Engineer: The target is acyl carrier protein from Caulobacter: MPLEVIEGDCARLSPDGLAPDDPVVATVAAFVLQTLQPYAPAGQIVTPTTDITTDLHIDSLSVMNAVLDIEDRFDISVPLNRLAQFRTAEDLAAYIVSRLGKH

The starting nanobody, numbered sequentially along its chain, is: EVQLVESGGGLVQTGGSLRLSCTASGSISSFKFMGWYRQVPGTQYELVAGITSGGRLIYEDSVKGRFTISRDNAKNTLYLQMNSLKPEDTGMYYCAGVFKEDGSKSWGQGTQVTVSS

Analyst: Every structure and every change in binding here comes from computation, not measurement.

Engineer: The first candidate combines p.Lys32Arg in CDR1 and p.Gly97Thr in CDR3. Lys32 meets the target's Asn65, Leu68 and Asp69, while Gly97 only grazes its Leu61. Would the pair help or hurt?

Analyst: Help, by prediction, so it becomes the reference. Arg32 keeps those partners and adds a salt bridge to the target's Asp72 and a hydrogen bond to its Leu68 backbone. Thr97 still only grazes Leu61. Arginine's broad charged tip plausibly suits the neighbouring aspartates, though neither substitution is tested alone.

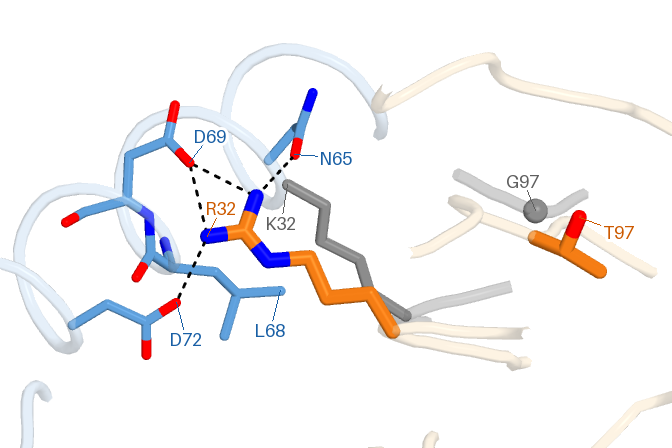
Substitutions p.Lys32Arg and p.Gly97Thr near target Asn65, Leu68, Asp69 and Asp72, with old side chains gray, new ones orange and target residues blue. Only one of the repeated predictions is pictured each time, with dashes for its possible hydrogen bonds; the text goes by what most predictions agree on, which may be fewer bonds.

Engineer: Val98 in CDR3 rests against the target's Leu61 and Asn65. Does p.Val98Thr bind more tightly or more loosely?

Analyst: More tightly in the model, and it carries forward. Threonine, similar in shape, keeps both contacts and adds a hydrogen bond to Asn65. That probably outweighs losses elsewhere, including Arg32's hydrogen bond to the same side chain.

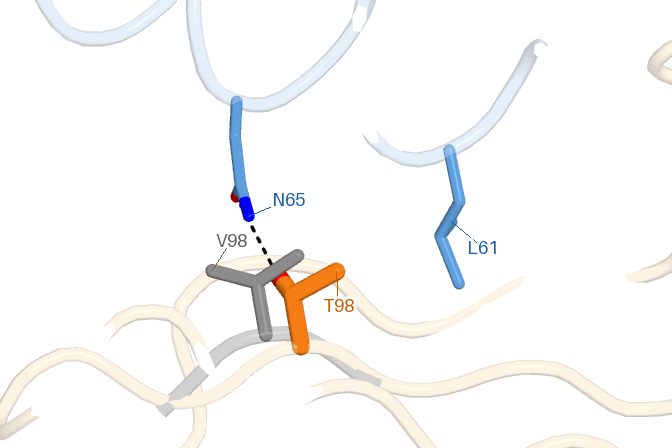
Substitution p.Val98Thr beside target Leu61 and Asn65.

Engineer: Lys105 in CDR3 forms a salt bridge with the target's Asp59, lies against Leu61 and hydrogen-bonds to Ser62. How should p.Lys105Arg rank?

Analyst: Far below the reference, with no reliable binding arrangement predicted. The charge is preserved, so perhaps this spot needs lysine's slimmer tip.

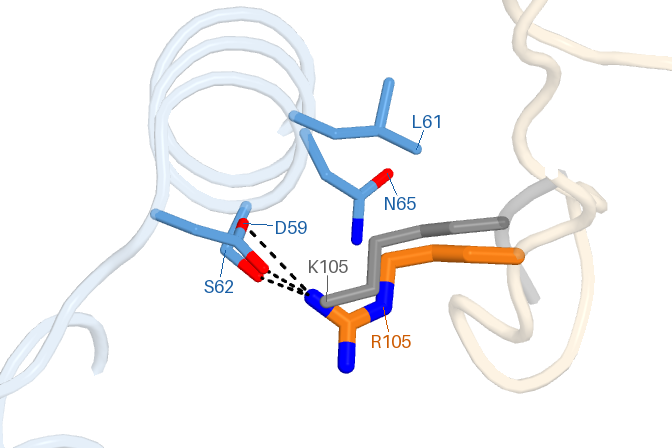
Substitution p.Lys105Arg near target Asp59, Leu61 and Ser62.

Engineer: Arg56 in CDR2 pairs with the target's Glu71 and leans on Leu80, while Thr98 touches its Leu61 and Asn65. Does p.Arg56Val with p.Thr98Phe strengthen or weaken the complex?

Analyst: Weakens it greatly, the prediction says, leaving the placement uncertain. Valine cannot form the salt bridge, and phenylalanine puts bulk where a hydroxyl was. Either could be responsible.

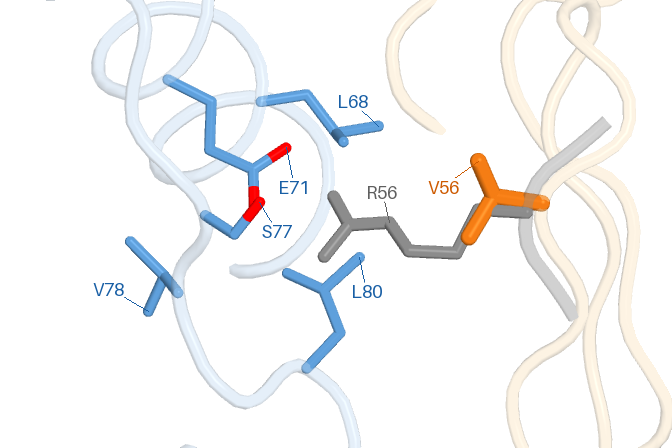
Substitution p.Arg56Val, laid onto the earlier design's pose, near target Glu71 and Leu80.

Engineer: Characterise p.Arg56His with p.Lys105Trp, replacing the partners of the target's Glu71 and Asp59.

Analyst: Strongly unfavourable: predicted binding suffers, and no convincing complex emerges. Both salt bridges are presumably lost, since histidine is short and mostly neutral and tryptophan is uncharged.

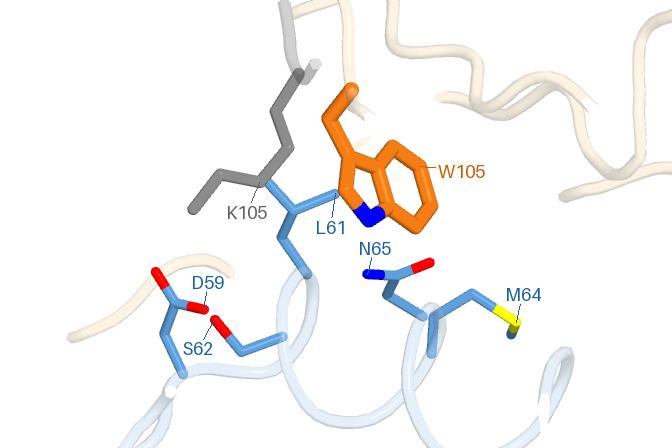
Substitution p.Lys105Trp near target Asp59, Leu61 and Ser62.

Engineer: Would p.Arg56Gly alone, at the contact with the target's Glu71 and Leu80, help or hurt?

Analyst: Hurt badly, according to the model, which cannot place the binder with confidence. Glycine offers neither charge nor packing surface, suggesting that Arg56 is an anchor.

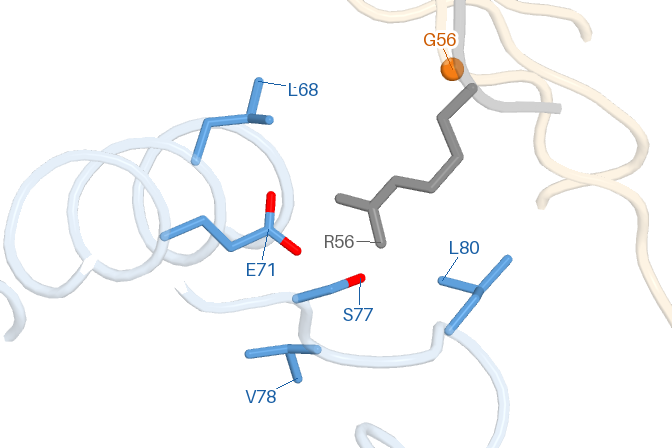
Substitution p.Arg56Gly near target Glu71 and Leu80.

Engineer: Phe33 in CDR1 sits against the target's Leu61 and Met64, and Thr97 skims that leucine. Does p.Phe33Leu with p.Thr97Tyr bind more tightly or more loosely?

Analyst: Much more loosely, by prediction, with no dependable binding mode. Leucine may underfill the ring's space, or tyrosine may crowd CDR3; this candidate cannot separate the two.

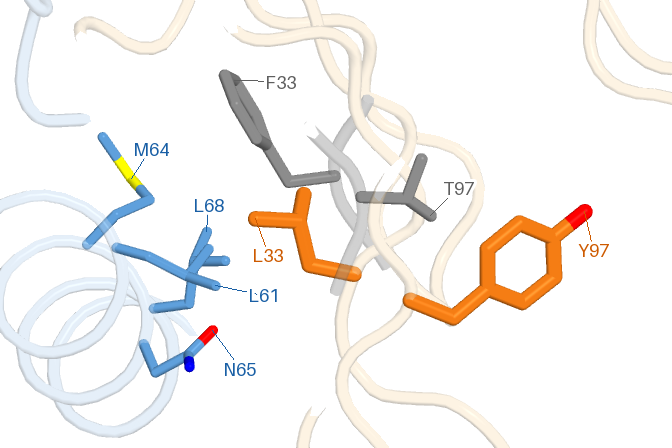
Substitutions p.Phe33Leu and p.Thr97Tyr near target Leu61 and Met64.

Engineer: How should p.Arg56Lys with p.Gly103Asp rank? Arg56 contacts the target's Glu71 and Leu80, and Gly103 in CDR3 makes a backbone hydrogen bond to its Asn65.

Analyst: Far below the reference in predicted binding. Lys56 keeps the salt bridge but loses Leu80, and Asp103 makes no lasting contact. The binder's Leu47 picks up Leu80, but its Ile58 and Tyr59 let go of the target's Asn81. An added negative charge may also be unwelcome on this acidic surface.

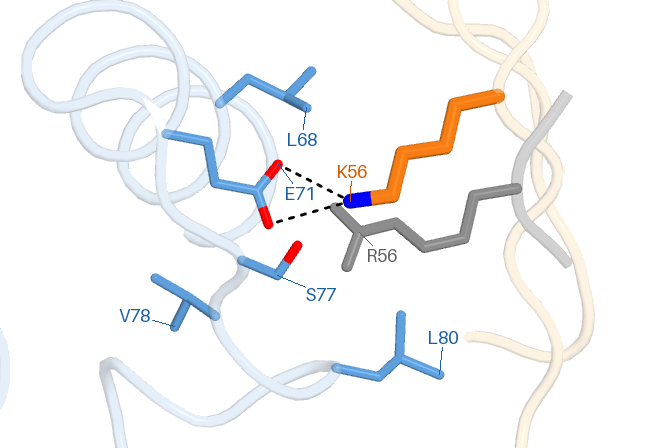
Substitution p.Arg56Lys near target Glu71 and Leu80.

Engineer: Does p.Arg56Pro, again opposite the target's Glu71 and Leu80, strengthen or weaken the complex?

Analyst: Weakens it sharply in the computation, and no trustworthy arrangement appears. Proline lacks arginine's charge and reach, and may also distort the loop.

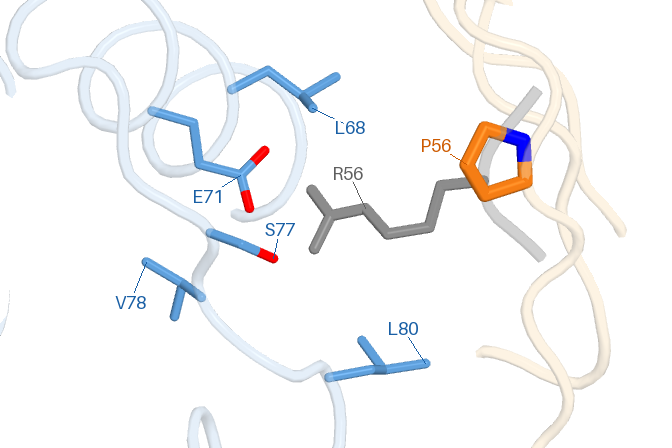
Substitution p.Arg56Pro near target Glu71 and Leu80.

Engineer: Characterise p.Arg56Lys by itself, at that same contact with Glu71 and Leu80.

Analyst: Unfavourable: modelled binding suffers, though less than with p.Gly103Asp alongside, which suggests the aspartate carries its own cost. Lys56 holds the target's Glu71 and hydrogen-bonds to Ser77, but gives up Leu80. Charge seems to do only part of the job, with arginine's flat end also supplying packing.

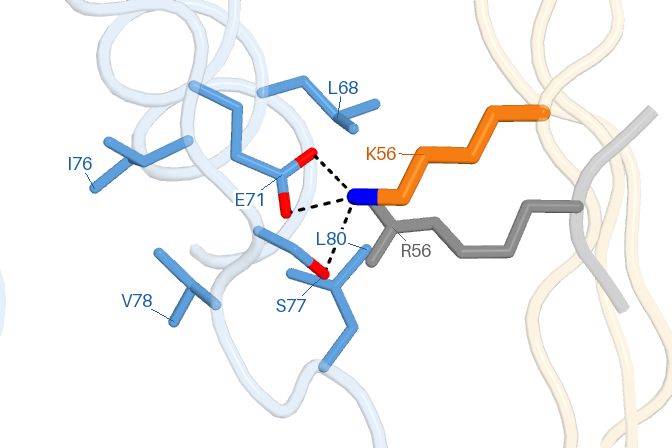
Substitution p.Arg56Lys near target Glu71, Ser77 and Leu80.

Engineer: Arg32 engages the target's Asn65, Leu68, Asp69 and Asp72, and Tyr59 in CDR2 bonds through its backbone to the target's Asn81. Would p.Arg32His with p.Tyr59Phe help or hurt?

Analyst: Hurt considerably, as predicted, with the docking left unresolved. Phenylalanine could still make a backbone bond, so the loss of Arg32's salt bridges is the likelier cause, though it is not isolated.

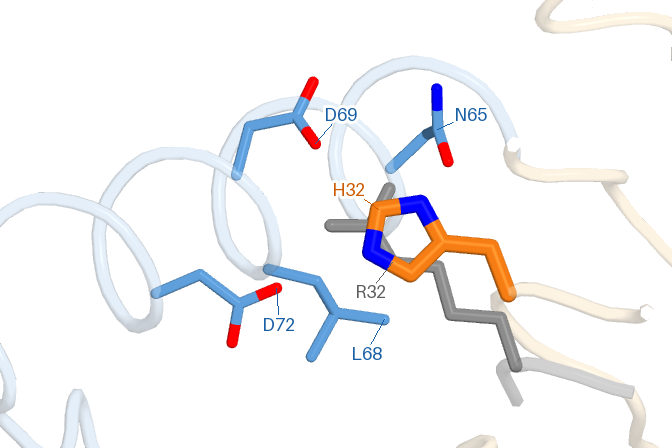
Substitution p.Arg32His near target Asn65, Leu68, Asp69 and Asp72.

Engineer: Thr52 in CDR2 only brushes the target's Leu68 and Leu80. Does p.Thr52Ile bind more tightly or more loosely?

Analyst: More tightly, the model predicts, making it the new reference. Ile52 nestles against both leucines. A larger, nonpolar side chain probably fills space that threonine leaves open.

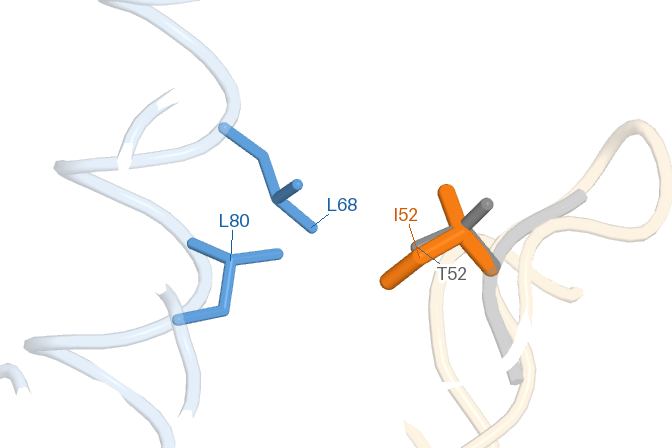
Substitution p.Thr52Ile beside target Leu68 and Leu80.

Engineer: How should p.Thr97Ile with p.Gly103Lys rank? Thr97 hardly reaches the target's Leu61, and Gly103 has its backbone bond to the target's Asn65.

Analyst: Above the reference by prediction, so both carry forward. Lys103 keeps the backbone bond and adds a salt bridge to the target's Asp69, while Arg32 regains its hydrogen bond to the Asn65 side chain. Ile97 stays marginal. The added positive charge is a plausible explanation, but the credit belongs to the pair.

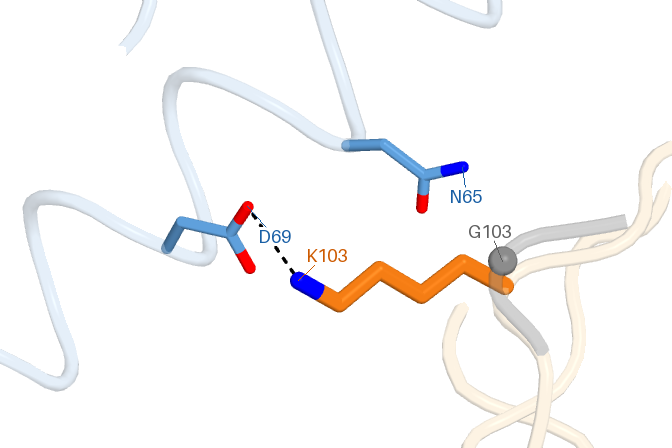
Substitution p.Gly103Lys near target Asn65 and Asp69.

Engineer: Does p.Phe33Leu alone, against the target's Leu61 and Met64, strengthen or weaken the complex?

Analyst: Weakens it severely in the prediction, with no credible placement. Being hydrophobic is apparently not enough; the ring's size and flat face seem to matter.

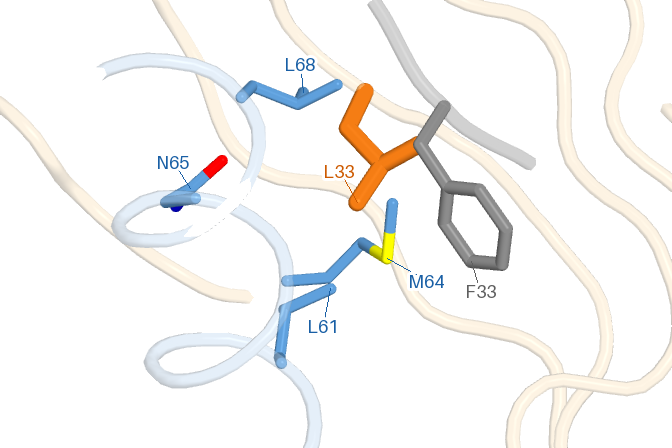
Substitution p.Phe33Leu near target Leu61 and Met64.

Engineer: Arg56 now bonds to the target's Val78 backbone as well as contacting Glu71 and Leu80. Lys105 still meets the target's Asp59, Leu61 and Ser62. Characterise p.Arg56Leu with p.Lys105Asn.

Analyst: Very unfavourable: computed binding suffers, and the model settles on no clear complex. Neither replacement is charged, which probably costs both salt bridges.

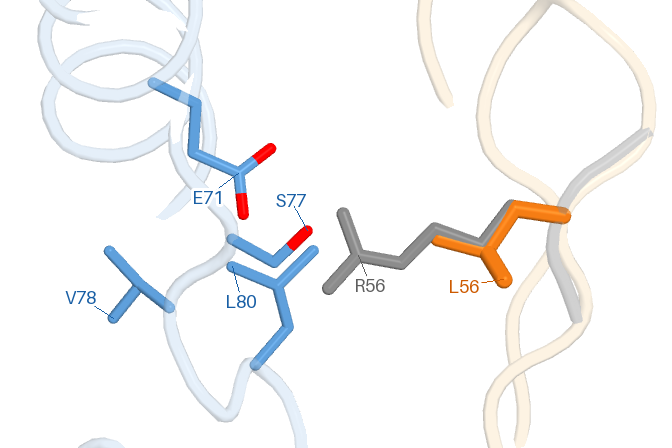
Substitution p.Arg56Leu, laid onto the earlier design's pose, near target Glu71, Val78 and Leu80.

Engineer: Would p.Arg56Leu with p.Thr98Phe help or hurt? Arg56 has those same partners, and Thr98 touches the target's Leu61 and hydrogen-bonds to Asn65.

Analyst: Hurt heavily, by prediction, again without a reliable fit. Neither new side chain can make the polar bonds, although the change at 56 might account for the drop by itself.

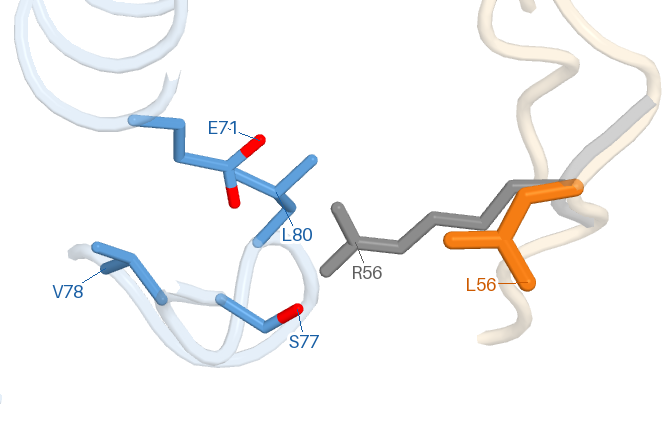
Substitution p.Arg56Leu, overlaid on the earlier design's pose, beside target Glu71, Val78 and Leu80.

Engineer: Which design is best overall?

Analyst: The one carrying p.Lys32Arg, p.Thr52Ile, p.Gly97Ile, p.Val98Thr and p.Gly103Lys. It has a confidently modelled interface and is predicted to bind far better than the start: EVQLVESGGGLVQTGGSLRLSCTASGSISSFRFMGWYRQVPGTQYELVAGIISGGRLIYEDSVKGRFTISRDNAKNTLYLQMNSLKPEDTGMYYCAITFKEDKSKSWGQGTQVTVSS

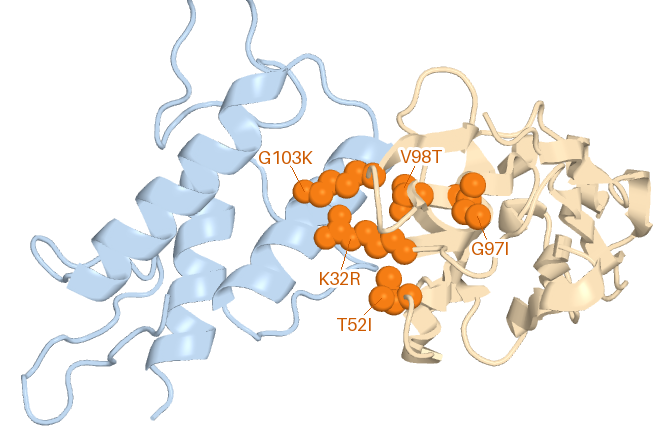
The whole final complex, with the target pale blue, the binder pale orange and side chains that differ from the start as orange spheres.

Engineer: What does this target want from a binder?

Analyst: The predictions favour nonpolar packing flanked by long, positive side chains. The binder's Phe33 covers the target's Leu61 and Met64, with Tyr37, Ala96 and Trp107 also surrounding Leu61, and Ile52 meets Leu68 and Leu80. A small hydrogen-bonding threonine at binder position 98 suits the target's Asn65.

For the target's acids, they favour Arg56 at Glu71, Lys105 at Asp59, Arg32 at Asp69 and Asp72, and Lys103 at Asp69, though the evidence for 32 and 103 comes from paired substitutions. They argue against replacing Arg56, shrinking Phe33 to leucine and, less directly, putting an acid at 103. Even matching charge is not enough: lysine at 56 and arginine at 105 both lower predicted binding.